The target is a dinitrogenase iron-molybdenum cofactor biosynthesis protein from Thermoprotei, possibly a single domain of it.

Target sequence: MAMIIAIPTEVVGGSLQLSLHFGRAQYFTFVEVSDNNYRVLETVENPHKTHGRGEHGTLIELLKSRRVNAVVVGGIGPRALQDLIEVGIKVYYVPEGLSLELNDVVKALINDELEEVSEHYSIYRHHECEHHRH

Starting nanobody, numbered sequentially along the chain: QVQLQESGGGLVQAGGSLRLSCAASGTISNFFLVGWYRQAPGKERELVAGIFSGGITYYADSVKSRFTISRDNAKNTVYLQMNSLKPEDTAVYYCAAIGLNNLSEVYWGQGTQVTVSS

Predicted complex (target, then binder):
Amino acid sequence: MAMIIAIPTEVVGGSLQLSLHFGRAQYFTFVEVSDNNYRVLETVENPHKTHGRGEHGTLIELLKSRRVNAVVVGGIGPRALQDLIEVGIKVYYVPEGLSLELNDVVKALINDELEEVSEHYSIYRHHECEHHRH
Amino acid sequence: QVQLQESGGGLVQAGGSLRLSCAASGTISNFFLVGWYRQAPGKERELVAGIFSGGITYYADSVKSRFTISRDNAKNTVYLQMNSLKPEDTAVYYCAAIGLNNLSEVYWGQGTQVTVSS
């Protein structure tokens, strides 16, 4: 069955990459995945960047309006993670060392190479190891 | 296959303007991103400006407010209006398109030289 994925994205070095900052990403890219294929549906500006009020609520509403089943993140704060789980949106994590290029991230999800994040998950930064959440 | 043809490059004095055009043999709205890259001697190719299929535009910081990307779906053409040109904008400019179903599928034009003299 088709699954709709939201991916926080930014342009880096001439390519579209996973943004490591879920809540402050430049864009969100929506991808439909079915079988071993995908199709990009749209890319939109992150409403957090242009709307100062109800920031997490506005993003959650965007994801729900697009019928998003899952998001892929390189990092996510505990409140955002909880909000996604509470509305039934799965969260997948791209571990350090994997490519951040959008095509590679989508392929990794399709190939079951990404782990689903639990509510008690600790988030690490790519260049430093931090064992605490904020 | 999709073919892209650039035009509009040339020599211009600093502070001048140029308009690049990219005509596509396929429908532009069938692509995830259609945009302009540039490559200066000794540097890597960089994305300068792009239009996502939904109409959202991107600009590199070095060209913001000076460059404007647009498209004409009826003519199947993407434009790059380059104003207030600087010598640092000297490069070969390439039109590129990225497919919706395979983001590694990139179609390139042949490139057009832009030279900005001081």

None of these binders has been made or assayed, so every structure and binding effect is a prediction.

The first design combines F52M in CDR2 with S104D in CDR3, and its predicted affinity increases. M52 keeps the phenylalanine's packing against target Y27 and T43 but loses target L16. S104 only grazes target N103, whereas D104 hydrogen-bonds to it and forms a salt bridge with K107 on the same helix. Elsewhere, binder F32 reaches target L102, binder I56 meets target Y27, and binder S53 gains a backbone hydrogen bond with target T43, while framework Y37 lets go of target G14. The charge pair plausibly helps, though the replacements are not separated. This design becomes the reference.

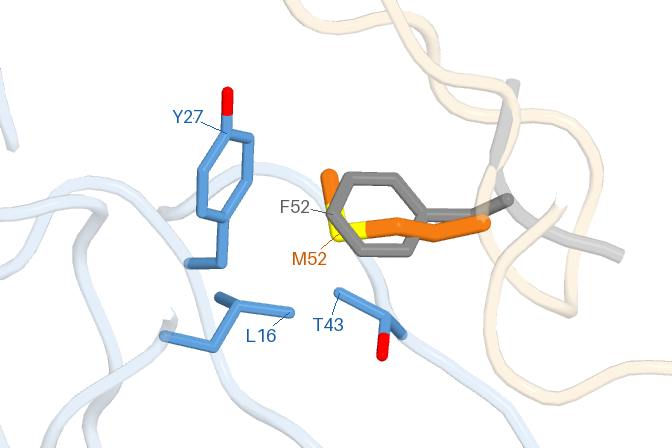
F52M beside target L16, Y27 and T43, with the old side chain gray, the new one orange and target residues blue. Throughout, dashed lines are the polar contacts of just the one model drawn; the text goes by what most predictions agree on, which may be fewer bonds.

With S53G and L103E, the design scores far below the reference and has no reliable pose. Binder L103, in CDR3, lies against target Y38, V40, L102 and N103, and its backbone hydrogen-bonds to Y38. Glutamate would bring charge into this largely nonpolar patch, while glycine could loosen the CDR2 backbone that pairs with target T43.

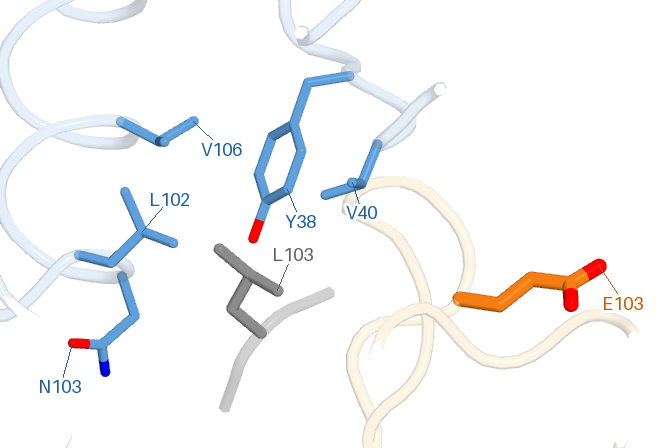
L103E laid onto the reference pose, near target Y38, V40, L102 and N103.

Pairing F32Y with D104Q gives a much poorer predicted binder, with no dependable placement on the target. F32, in CDR1, sits against target L16, V40 and L102, hydrophobic surroundings that may not suit a hydroxyl. Neutral glutamine also cannot keep the salt bridge to target K107.

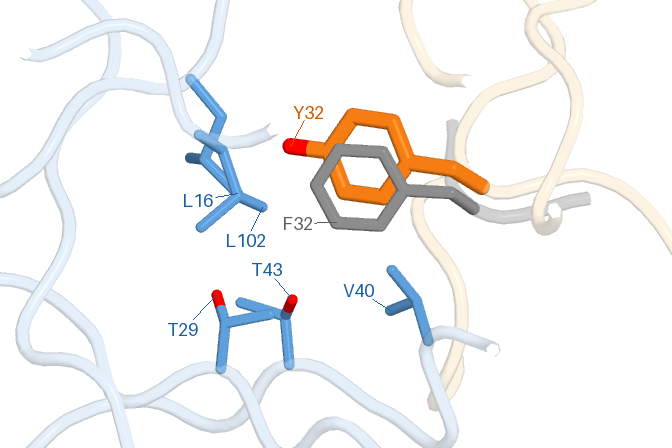
F32Y among target L16, V40 and L102.

L103S alone makes predicted affinity fall sharply, and the pose becomes uncertain. Serine could still offer the backbone hydrogen bond to target Y38, so the loss probably comes from removing leucine's nonpolar bulk from between the target's strand and helix.

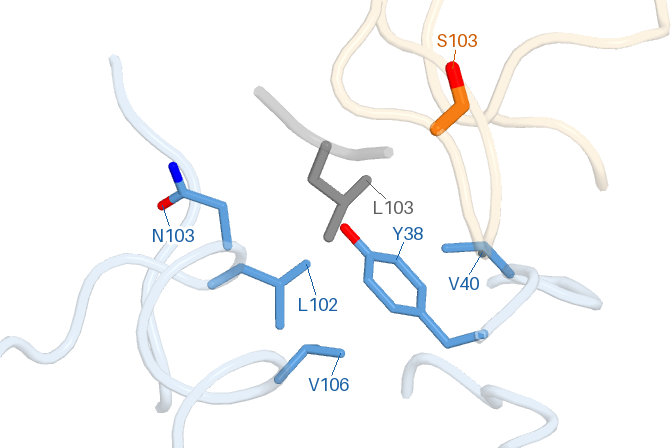
L103S laid onto the reference pose, beside target Y38, V40 and L102.

The design with F32Q and Y58I ranks far worse, and no convincing complex emerges. Glutamine puts a polar amide where F32 meets hydrophobic target residues. In CDR2, isoleucine may be too short to reach target V11 as Y58 does. Either could be responsible.

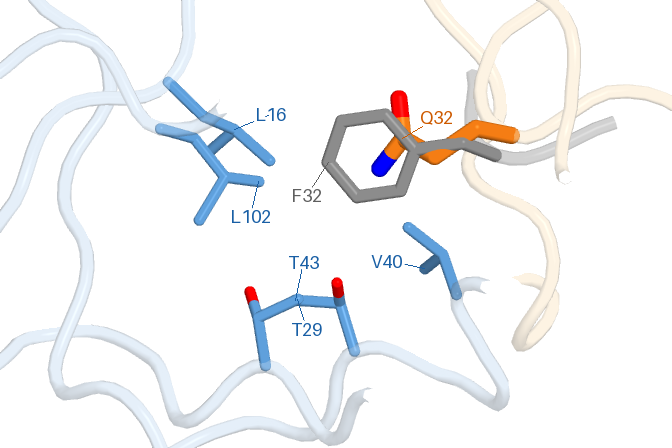
F32Q near target L16, V40 and L102.

For F32M with G54R, predicted affinity decreases steeply and the binding mode is unresolved. Methionine stays nonpolar but lacks the flat ring that rests on target L16, V40 and L102. G54, in CDR2, makes only glancing contact with target E42 and T43. Arginine might pair with E42 in principle, but this turn may need glycine's backbone freedom.

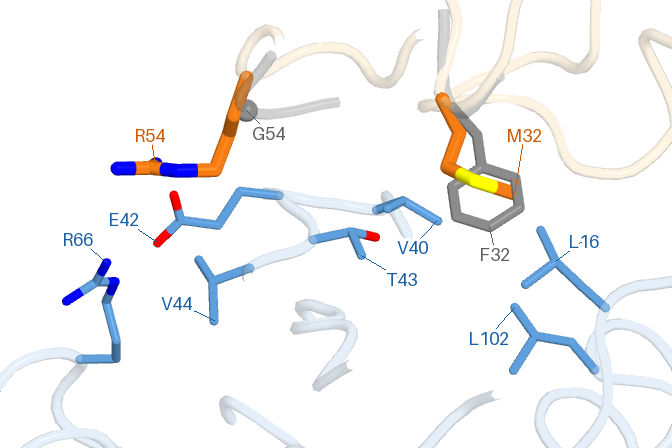
G54R and F32M laid onto the reference pose, with target L16, V40, E42, T43 and L102.

N102Q, a single replacement in CDR3, scores far below the reference and leaves the pose in doubt. Binder N102 merely brushes target Y38, so the contacts do not explain the result. The shorter amide may help shape the loop.

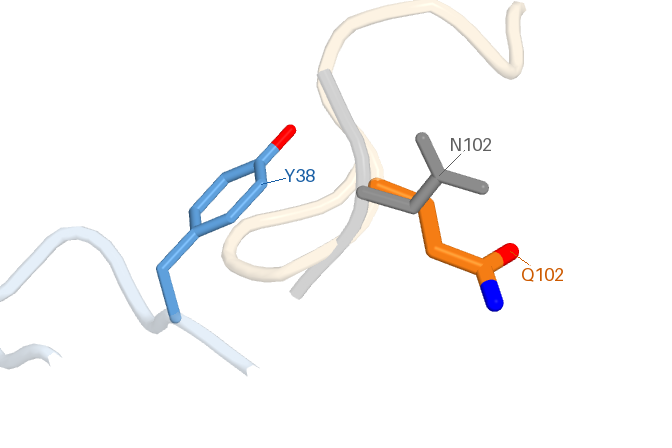
Binder N102Q next to target Y38.

When S53T and G54R are combined, predicted affinity falls a long way, with no trustworthy pose. Threonine adds a branch beside the backbone that bonds to target T43, and arginine again removes the glycine. Both G54R designs fare badly, but neither isolates it.

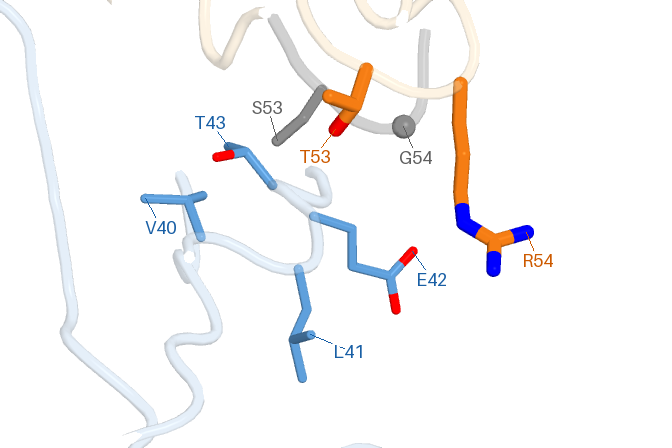
G54R and S53T laid onto the reference pose, along target V40, L41, E42 and T43.

L100F together with L103P ranks much worse, and the binder finds no settled position. L100, in CDR3, touches target V40 and shares a backbone hydrogen bond with it, which a bulky ring could crowd. Proline lacks an amide hydrogen and restricts the loop, so it could disturb the backbone link from binder position 103 to target Y38.

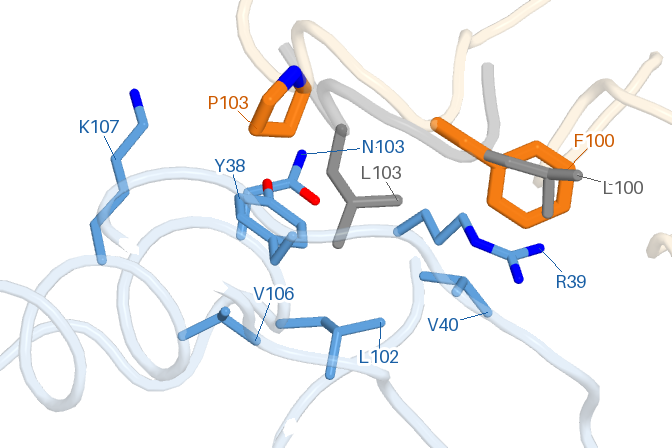
L103P and L100F near target Y38, R39, V40 and L102.

On its own, L103K is a far poorer predicted binder, without a credible pose. Lysine has a long aliphatic stem but ends in a charge. Taken with the serine and glutamate designs, this suggests that the patch around target Y38, V40 and L102 needs a hydrophobic partner.

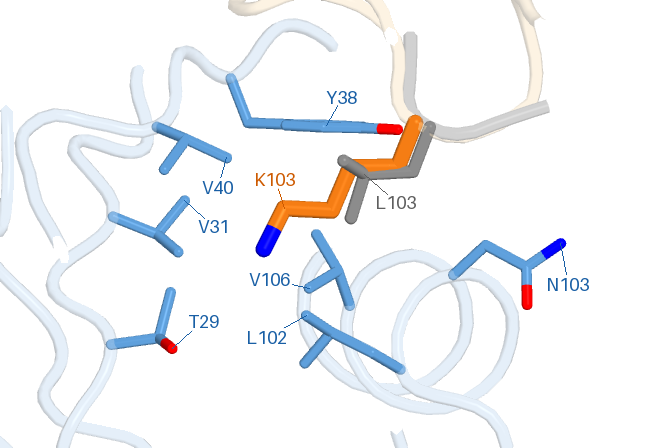
L103K laid onto the reference pose, among target Y38, V40, L102 and V106.

Y58R lowers predicted affinity greatly, and the complex is no longer well defined. Y58 rests on target V11, and neither arginine here nor isoleucine earlier supplies its broad ring. Aromatic packing at this position probably matters more than its modest contact suggests.

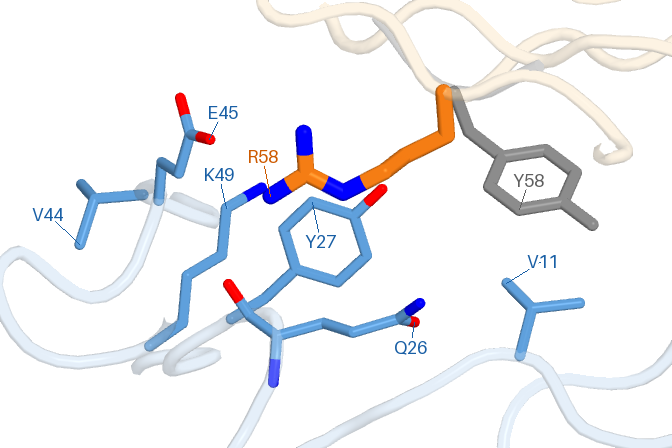
Y58R laid onto the reference pose, near target V11, Q26 and Y27.

The combination of S53L and D104E scores well below the reference, a large drop with no reliable pose. Leucine adds bulk beside the backbone bond to target T43. Glutamate keeps the negative charge, but its extra length may misalign it with target N103 and K107. This design cannot apportion the loss.

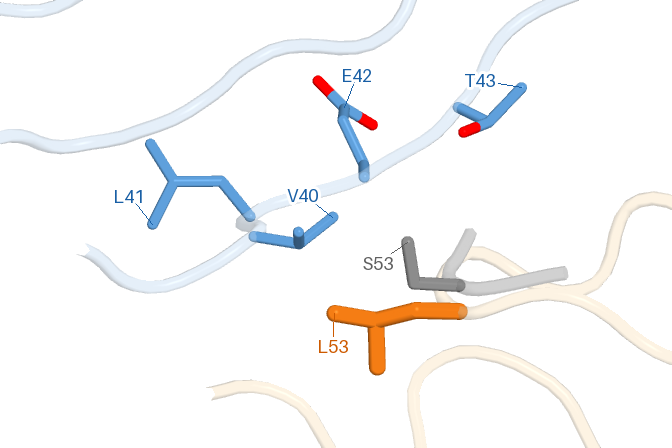
S53L beside target V40, L41, E42 and T43.

With F32L and L100V, predicted affinity decreases. The binder still docks, and V100 retains the packing and backbone bond with target V40 while adding contact with target R39. L32, however, reaches only target L16, giving up V40 and L102. That thinner hydrophobic contact is a likely cause, although valine may contribute.

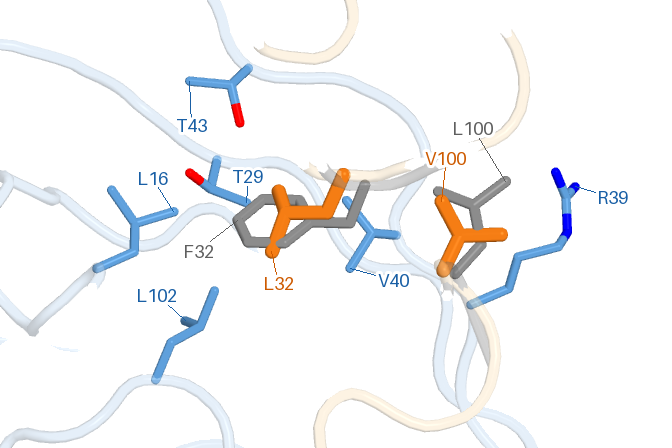
F32L and L100V with target L16, R39, V40 and L102.

A design carrying I56W and L100F ranks far worse and cannot be placed with confidence. I56, in CDR2, lies on target Y27 and V44, where tryptophan may be too large. Phenylalanine again adds bulk next to the backbone bond with target V40.

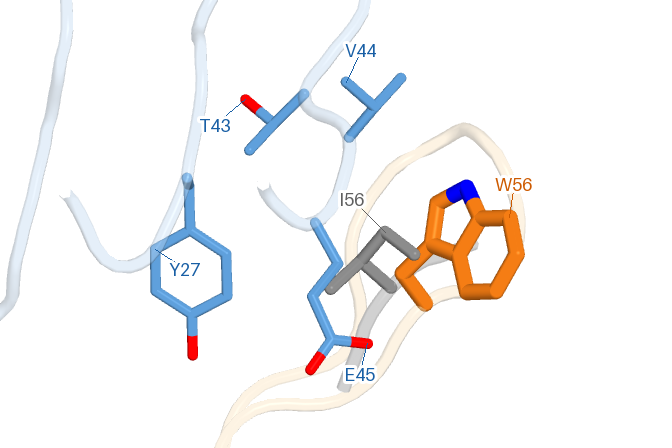
I56W laid onto the reference pose, near target Y27, T43, V44 and E45.

After M52Y alone, predicted affinity falls steeply and the pose is unreliable. M52 fits against target Y27 and T43. The starting design accommodates phenylalanine here, so the difficulty may be tyrosine's added hydroxyl as much as its rigid ring.

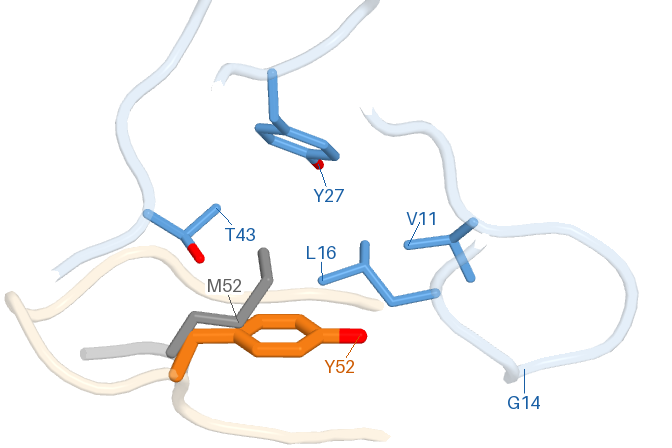
M52Y near target L16, Y27 and T43.

L100A scores far above the reference. Alanine gives up leucine's side-chain packing on target V40 but keeps the backbone hydrogen bond to it. The lost contact does not itself explain a gain; a small side chain may let CDR3 settle more easily against the target's strand. That reading fits the poor results of the phenylalanine and valine designs, though those carry other replacements. This design is the new reference.

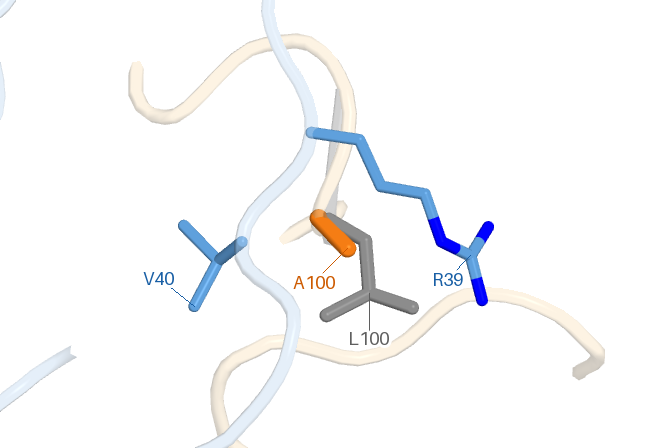
L100A beside target R39 and V40.

Adding I56H and A100D produces a much poorer predicted binder with no clear pose. In the current reference, I56 spans target Y27, T43, V44 and E45, a surface that a polar ring may fit badly. Aspartate places a charge beside the backbone bond to target V40, where it could be costly to shield from water.

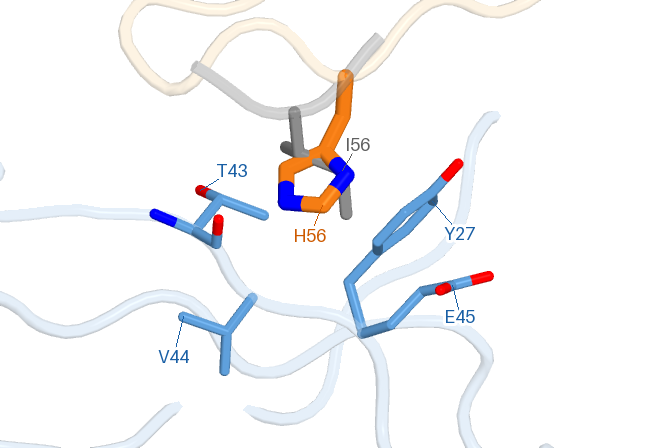
I56H near target Y27, T43, V44 and E45.

With S53L and I56A, predicted affinity rises. L53 keeps the backbone bond to target T43 and adds nonpolar packing on target V40 and L41. A56 retains target Y27 and V44 but releases T43 and E45, and neighboring binder T57 gains a backbone hydrogen bond to target Y27. Some packing is lost: binder L47 on target G14, binder M52 on target L16, and binder L103 on target V40. Leucine's added surface and the room freed by alanine may work together. The earlier S53L design differs in having E104, L100 and I56, so leucine's effect may depend on its context. Both replacements are kept.

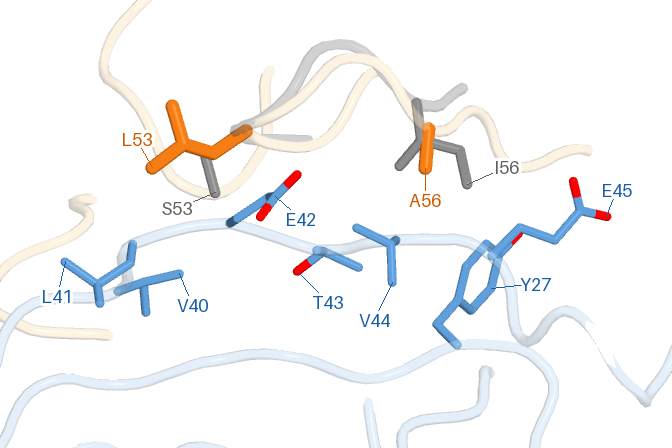
I56A and S53L with target Y27, V40, L41, T43 and V44.

This design is the best overall, carrying F52M, S53L, I56A, L100A and S104D. It ranks far better than the starting nanobody and has a confidently predicted interface.

Final sequence: QVQLQESGGGLVQAGGSLRLSCAASGTISNFFLVGWYRQAPGKERELVAGIMLGGATYYADSVKSRFTISRDNAKNTVYLQMNSLKPEDTAVYYCAAIGANNLDEVYWGQGTQVTVSS

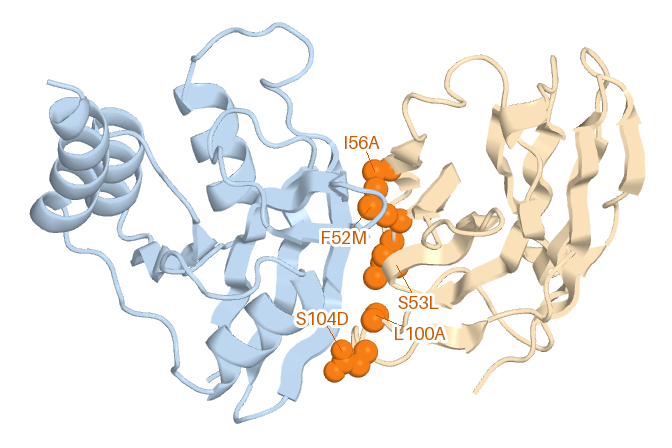
The whole final complex, with the target pale blue, the binder pale orange and side chains that differ from the start as orange spheres.

The predictions favor a binder that follows the target's strand from Y38 to T43 with backbone hydrogen bonds, made by binder L103 to Y38, A100 to V40 and L53 to T43. Backbone bonds from binder T57 to target Y27 and from binder L47 to target G14 extend the interface. Hydrophobic side chains fill in around these links: F32 against target L16, V40 and L102, L103 against target Y38 and L102, M52 against target Y27 and T43, L53 against target V40 and L41, and Y58 against target V11 and Y27. At the target's helix, binder D104 supplies a short acidic partner for N103 and K107.

Alanine is clearly favored over leucine at binder position 100, and it suits position 56 in combination with L53. Single replacements argue against polar or charged side chains at binder position 103, tyrosine at 52, arginine at 58 and glutamine at 102. With less certainty, since the evidence comes from paired replacements, the predictions also favor keeping F32, G54 and D104 and avoiding bulky or charged residues at 100 and large rings at 56.